# Nanobody variants against an eL8/eL30/eS12/Gadd45 domain protein

The target is a ribosomal protein eL8/eL30/eS12/Gadd45 domain-containing protein.

Target sequence: MITTKQRLLQLLGLAQRASKIVSGEPQVLTAIRTQSAKLVFVGSDSGQATAKKIRDKCHYYQIDITEALSKQELSMALGRKRTVIAVVDQGFAKKMAQLVNQMQTG

Starting nanobody, numbered sequentially along the chain: ELQLVESGGGLVQAGGSLTVSCAASGFTFHDYNMHWSRQAPGKERELVATIFLTGRTRYADTVKGRFTISRDNAKNTLYLQMNSLKPEDTAMYYCARVDGLYSKIAYWGQGTQVTVSG

Here is the predicted structure of the unmutated complex.
């Protein structure tokens, strides 16, 4: 039986292959400011300064953000070292957000 | 078709508590970020609280620690629990669906009045 986290990691991989992932702090900050970011992931074990900066911008621009995955989990899902990413597609982002919510309640 | 109906407002003494509700219909409620706003007489509408699809919440500094936004997706209902109410919280309270970049407020209900007396 595939877990909710495993479904989320698979969906991140699909979104990466569909070119719907923006990576790197400067690029993610730009995506937040322009509202192209629909959901932001920050690794749960990221440095506090980096996490605070991204979180504060998401709150200001009303962009959903999650720290439900570690840097290692993000990197494994995306096939590259990743600390912070933005999902820039509404369909992918809605589904991922729902999976994140399910992980937190169950 | 799309409807947002706020309820539960009323008169309450300062320091008291009140819960307002918003019944949603005509759309897939659990697919959308939702928020509460308020408007006091002679003032601009103010964002009070947001609940995101991930479950993450955000509050205006003026209500942080006193108000709690929540949702029940099975009942298509959004809630705002308001504790330690102050006269400054007196306003018409509105729920809204958040739809995208250029829509700060996609749809409003008629609102529910909350009046806090000292």
């Amino acid at each position: 039986m595939i877990t909710t986290k495993q479904r989320l990691l698979q969906l991140l991989g699909l979104a990466q292959r569909a070119s719907k992932i923006v990576s790197g702090e400067p690029q993610v900050l730009t995506a937040i400011r322009t509202q192209s970011a629909k959901l932001v992931f920050v690794g749960s074990d990221s440095g506090q300064a980096t996490a605070k900066k991204i979180r504060d911008k998401c709150h200001y621009y009303q962009i959903d953000i999650t720290e439900a995955l570690s840097k290692q989990e993000l990197s494994m899902a995306l096939g590259r070292k990743r600390t912070v990413i933005a999902v820039v597609d509404q369909g992918f982002a809605k589904k991922m957000a729902q999976l994140v919510n399910q992980m937190q309640t169950g | 078709e799309l409807q947002l109906v706020e309820s539960g407002g009323g008169l309450v003494q300062a320091g008291g508590s009140l819960t307002v509700s918003c019944a949603a219909s005509g759309f897939t409620f659990h697919d959308y970020n939702m928020h509460w706003s308020r408007q006091a007489p002679g003032k601009e509408r103010e964002l009070v609280a947001t609940i995101f699809l991930t479950g993450r919440t955000r509050y205006a500094d003026t209500v942080k620690g006193r108000f709690t936004i929540s949702r029940d997706n099975a009942k298509n209902t959004l809630y705002l629990q308001m504790n330690s109410l102050k006269p400054e919280d007196t306003a018409m309270y509105y729920c809204a669906r958040v739809d995208g970049l250029y829509s700060k407020i996609a749809y409003w209900g008629q609102g529910t009045q909350v009046t806090v007396s000292g």

Every structure and binding effect here is computed by a model, not measured.

## 1. What does changing the binder's Leu101 to Phe do?

Result: Predicted binding is essentially unchanged, so the starting design remains the baseline. Leu101, in the CDR3 loop, rests against target Gln35, while Phe finds no steady partner. That contact seems to matter little.

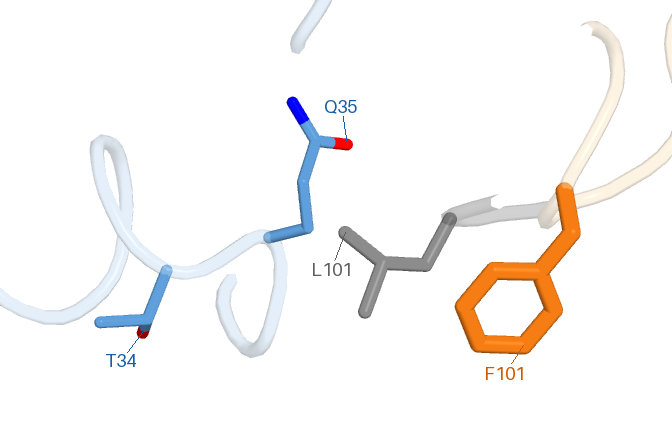
Leu101 to Phe near target Thr34 and Gln35, with the old side chain gray, the new one orange and target residues blue. Throughout, dashed lines are the polar contacts of just the one model drawn; some don't hold up in repeat predictions, and the text doesn't count them.

## 2. What about His30 to Gln with Thr54 to Asn?

Result: A large predicted loss. In the baseline, CDR1's His30 only grazes target Gln98, whereas CDR2's Thr54 hydrogen-bonds to target Asp64 and nestles against the target's Ala97 and Val100. Losing Thr54 is the likelier cause, but the changes come together and the mutant cannot be placed reliably.

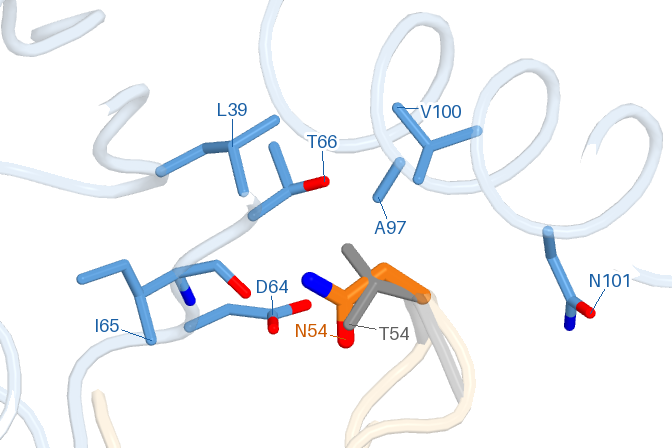
Thr54 to Asn, overlaid on the baseline pose near target Asp64, Ala97 and Val100.

## 3. How does Asp31 to Gln fare?

Result: The predicted loss is large. Asp31 in CDR1 hydrogen-bonds to target Gln98. Gln is longer and uncharged, which may spoil that fit, though there is no dependable pose to confirm it.

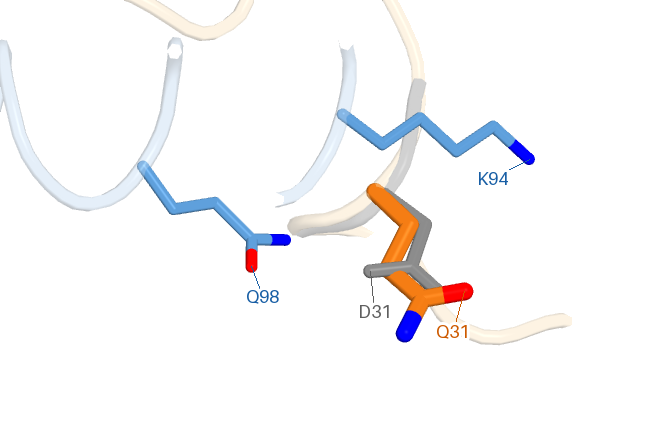
Asp31 to Gln, overlaid on the baseline pose near target Lys94 and Gln98.

## 4. What happens with Leu101 to Gly?

Result: A predicted gain, and this mutant becomes the baseline. Position 101 leaves target Gln35 and just brushes target Tyr60 and Tyr61 as the binder shifts. Binder Asn33 gains a hydrogen bond to the backbone of target Gln62, while binder Asp31 loses its bond to target Gln98. Glycine's flexibility may let CDR3 settle more comfortably.

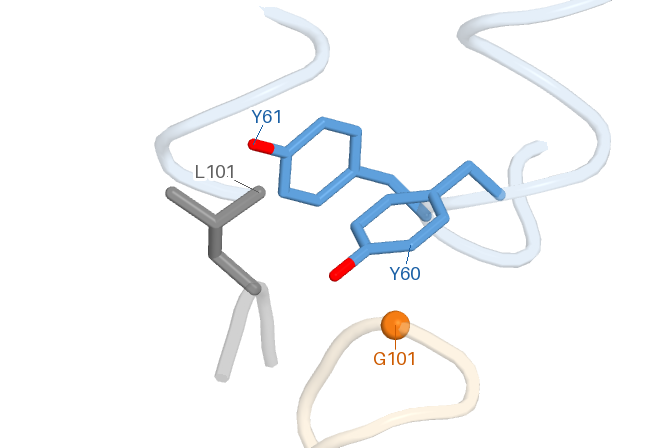
Leu101 to Gly near target Tyr60 and Tyr61, with the old binder overlaid on the new pose.

## 5. What do His30 to Ser and Arg58 to Asn do?

Result: Together they give a predicted gain, and both carry forward. In CDR2, Asn58 keeps arginine's contact with target His59 and adds a hydrogen bond to it. Position 30 stays peripheral. The pose moves again, bringing backbone hydrogen bonds from binder Leu53 to target Asn101 and from binder Thr54 to target Asp64. The shorter amide may seat CDR2 better, though neither change is tested alone.

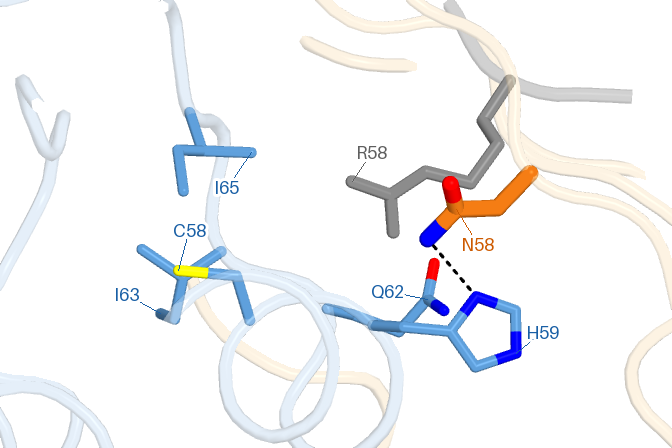
Arg58 to Asn beside target His59 and Gln62.

## 6. How about Leu53 to Phe with Gly55 to Val?

Result: This CDR2 pair brings a large predicted loss. Phe53 keeps target Lys94 and reaches target Lys38, Gln90 and Ala93, but the binder shifts, losing its backbone bonds to target Asn101 and Asp64. Val55 makes no lasting contact. Either the bulky ring or a stiffer turn could be unseating the loop.

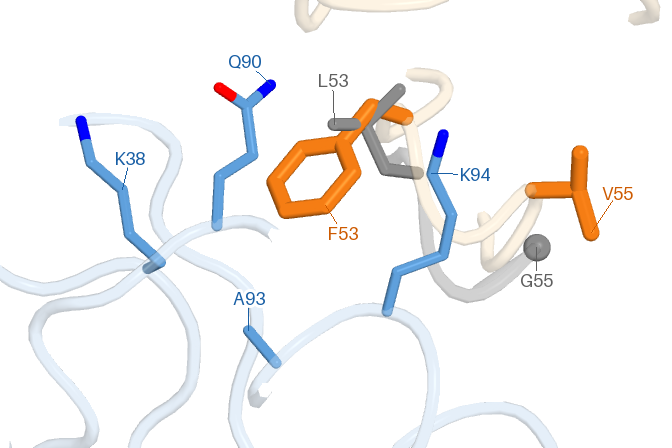
Leu53 to Phe and Gly55 to Val near target Lys38, Gln90 and Lys94, with the old binder overlaid on the new pose.

## 7. What does Phe52 to Met do?

Result: A large predicted loss. Phe52 in CDR2 lies along target Gln62, Ile63 and Asp64. Met misses Ile63, and neighboring binder Leu53 loses its backbone bond to target Asn101. A flat, rigid ring probably supports this stretch better than a flexible chain.

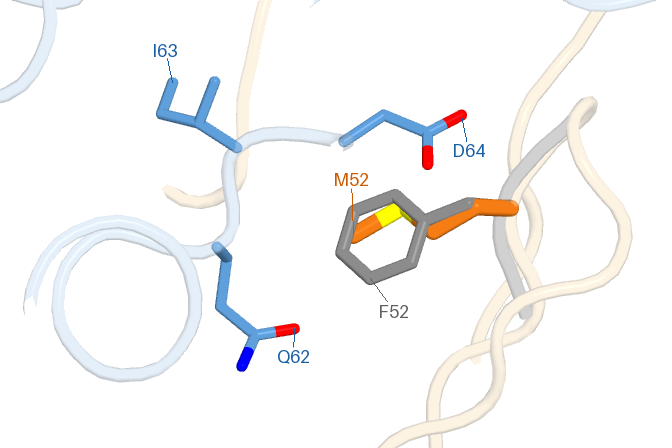
Phe52 to Met against target Gln62, Ile63 and Asp64.

## 8. What follows from Asn33 to Tyr and Val98 to Asp?

Result: The mutant shows a predicted loss. In CDR1, Tyr33 trades a glancing contact with target Asp64 for a hydrogen bond to the backbone of target Lys38. CDR3's position 98 has no steady target contact either way. These contacts do not explain the loss.

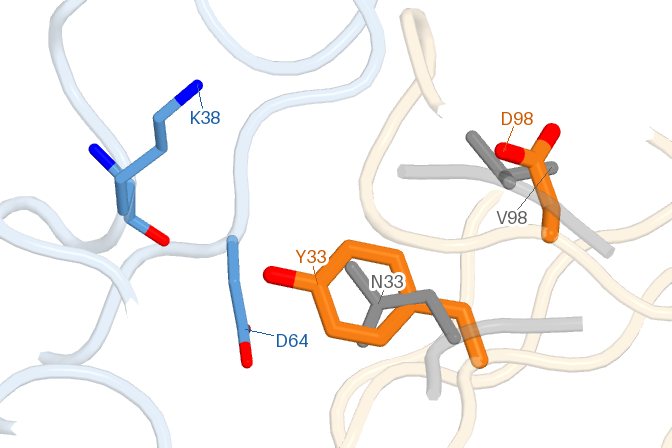
Asn33 to Tyr and Val98 to Asp, with target Lys38 and Asp64.

## 9. How do Phe52 to Tyr and Lys104 to Asn fare?

Result: They produce a predicted loss. Tyr52 adds a hydrogen bond to target Gln62 but, like Met, gives up target Ile63. Position 104 in CDR3 has no stable partner before or after. The hydroxyl may displace the ring, although an indirect effect of Asn104 remains possible.

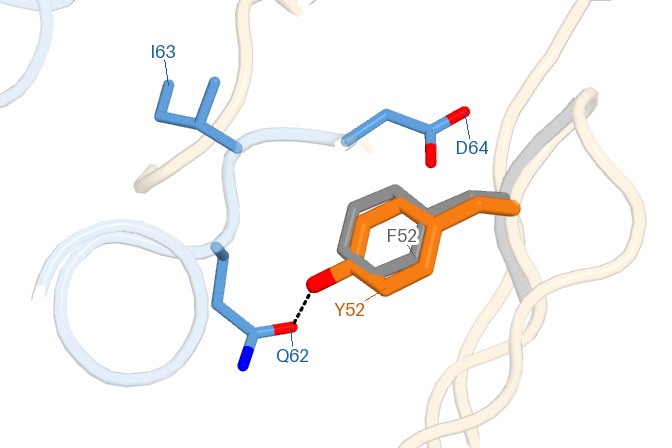
Phe52 to Tyr against target Gln62, Ile63 and Asp64.

## 10. What about Thr54 to Phe with Asp99 to Gln?

Result: A large predicted loss, with no trustworthy pose. Phe cannot reproduce threonine's side-chain hydrogen bond to target Asp64 and may be too big for the space by target Ala97. CDR3's Asp99 only skims target Gln90, though replacing it could also contribute.

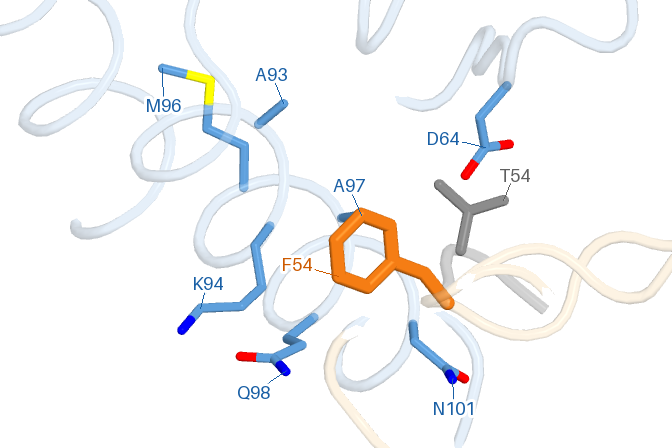
Thr54 to Phe, overlaid on the baseline pose near target Asp64, Ala97 and Asn101.

## 11. What do Arg56 to Trp and Gly100 to Asn do?

Result: A predicted gain makes this mutant the baseline. In CDR2, Arg56 leans on target Ile65, while Trp also covers target Cys58 and His59. In CDR3, Asn100 hydrogen-bonds to target Gln90, where glycine had no steady contact. Further bonds join binder Leu53's backbone to target Asp64 and binder Asn58 to target Gln62. The broad ring and the new amide may both help.

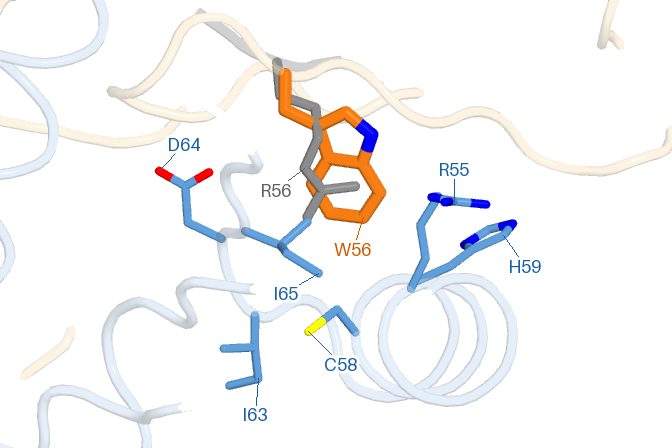
Arg56 to Trp among target Arg55, Cys58, His59 and Ile65.

## 12. What happens with Leu53 to Ala and Asn58 to His?

Result: The model predicts a large loss and cannot place the mutant with confidence. Ala is probably too short to match leucine's packing against target Lys94 and Ala97, and His may not preserve asparagine's bond to target Gln62. Either could be responsible.

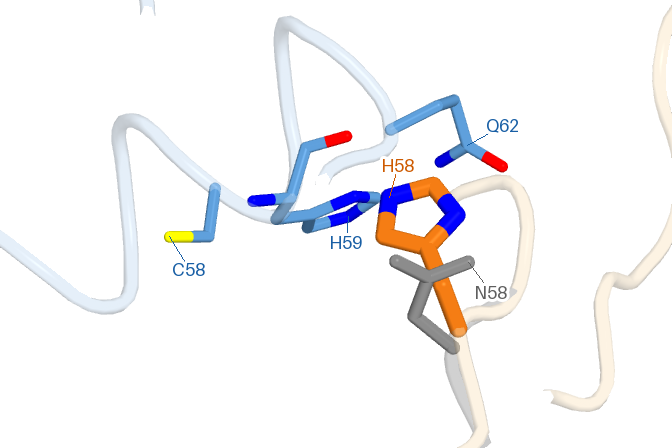
Asn58 to His, overlaid on the baseline pose near target Cys58, His59 and Gln62.

## 13. How about Thr54 to Ser with Trp56 to Arg?

Result: A predicted loss. Ser54 keeps the hydrogen bonds to target Asp64 but lacks threonine's methyl group and loses target Val100 and Asn101. Arg56 gives up target Cys58 and His59 and brings its positive charge close to target Arg55. Thinner packing and repulsion are both plausible causes.

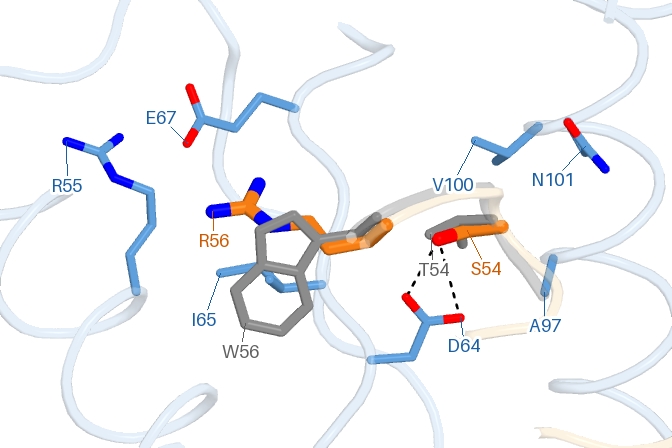
Thr54 to Ser and Trp56 to Arg near target Arg55, Asp64, Ile65 and Val100.

## 14. What does Gly101 to Ser do?

Result: This change gives a predicted loss. Neither residue holds a target contact, but binder Asn58 switches its hydrogen bond from target Gln62 to the backbone of target His59. Since glycine also outranks leucine here, its advantage may lie in backbone freedom.

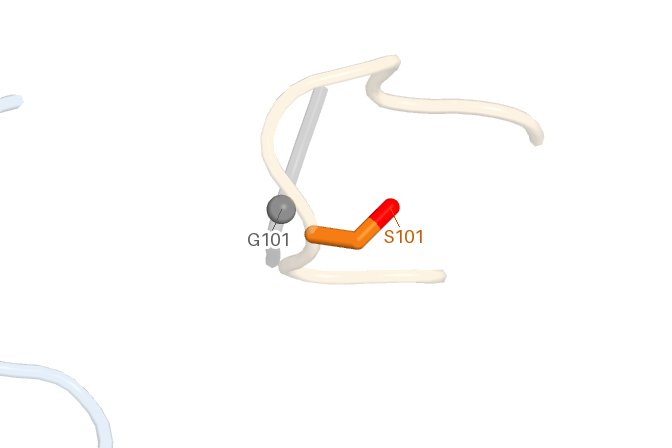
Gly101 to Ser, with no target residue close enough to draw.

## 15. How do Trp56 to Ile and Asn58 to Ser fare?

Result: The predicted loss is large, and no reliable pose emerges. Ile offers less surface than the tryptophan spanning target Cys58, His59 and Ile65, while Ser may fall short of target Gln62. Their effects cannot be separated.

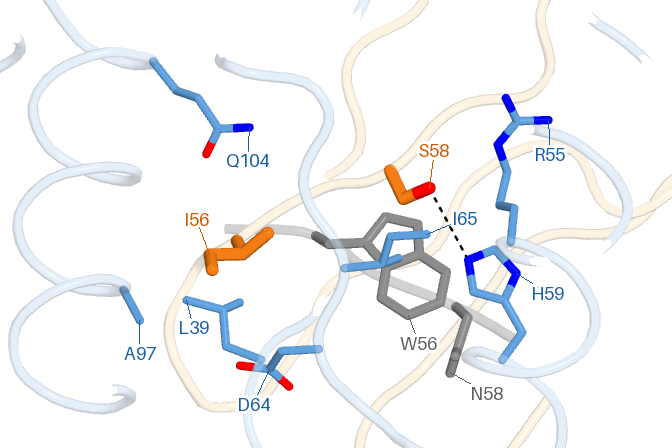
Trp56 to Ile and Asn58 to Ser, with target Arg55, His59 and Ile65.

## 16. What happens with Asn58 to Tyr?

Result: A large predicted loss. Tyr still touches target His59 but drops the hydrogen bond to target Gln62. Farther away, binder Asp31 loses its salt bridge with target Lys94, and binder Asn100 its bond to target Gln90. The larger ring appears to disturb the fit well beyond its own site.

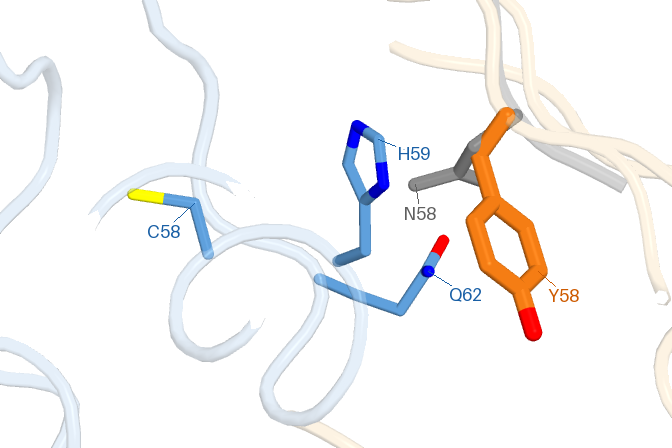
Asn58 to Tyr beside target Cys58, His59 and Gln62.

## What does this target want from a binder?

Mutant 11 ranks best, with a large predicted gain over the start and a moderately confident modelled interface. It carries His30 to Ser, Arg56 to Trp, Arg58 to Asn, Gly100 to Asn and Leu101 to Gly.

Final sequence: ELQLVESGGGLVQAGGSLTVSCAASGFTFSDYNMHWSRQAPGKERELVATIFLTGWTNYADTVKGRFTISRDNAKNTLYLQMNSLKPEDTAMYYCARVDNGYSKIAYWGQGTQVTVSG

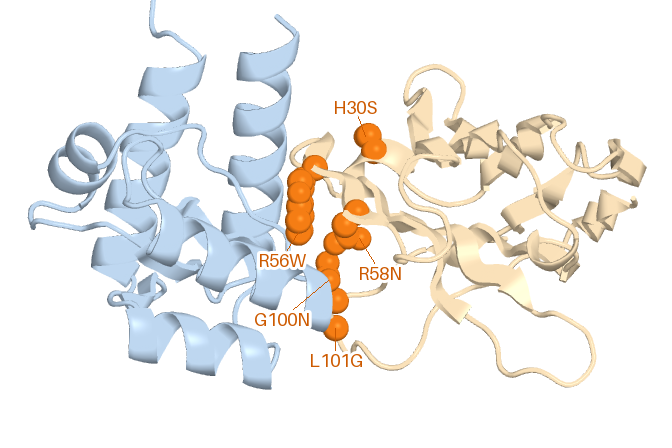
The final complex, with the target pale blue, the binder pale orange and side chains that differ from the start as orange spheres.

The predictions favor an interface carried by CDR2. They prefer a plain aromatic ring at binder position 52, lying along the target's Gln62 to Asp64 loop. Leu53 and Thr54 supply modestly sized side chains against the target helix around Ala97, plus hydrogen bonds to target Asp64 and Asn101. A broad aromatic at 56 and a compact amide at 58 suit the patch around target His59.

Around that core, the favored binder has an acidic Asp31 facing target Lys94 and Gln98, a polar Asn100 by target Gln90, Ser30 at the edge and a flexible Gly101. Single changes support the choices at 31, 52, 58 and 101, while the others rest on paired changes and contacts.

The predictions argue against bulky rings at binder positions 53, 54 and 58, trimming the nonpolar surface at 53, 54 or 56, and placing positive charge near target Arg55.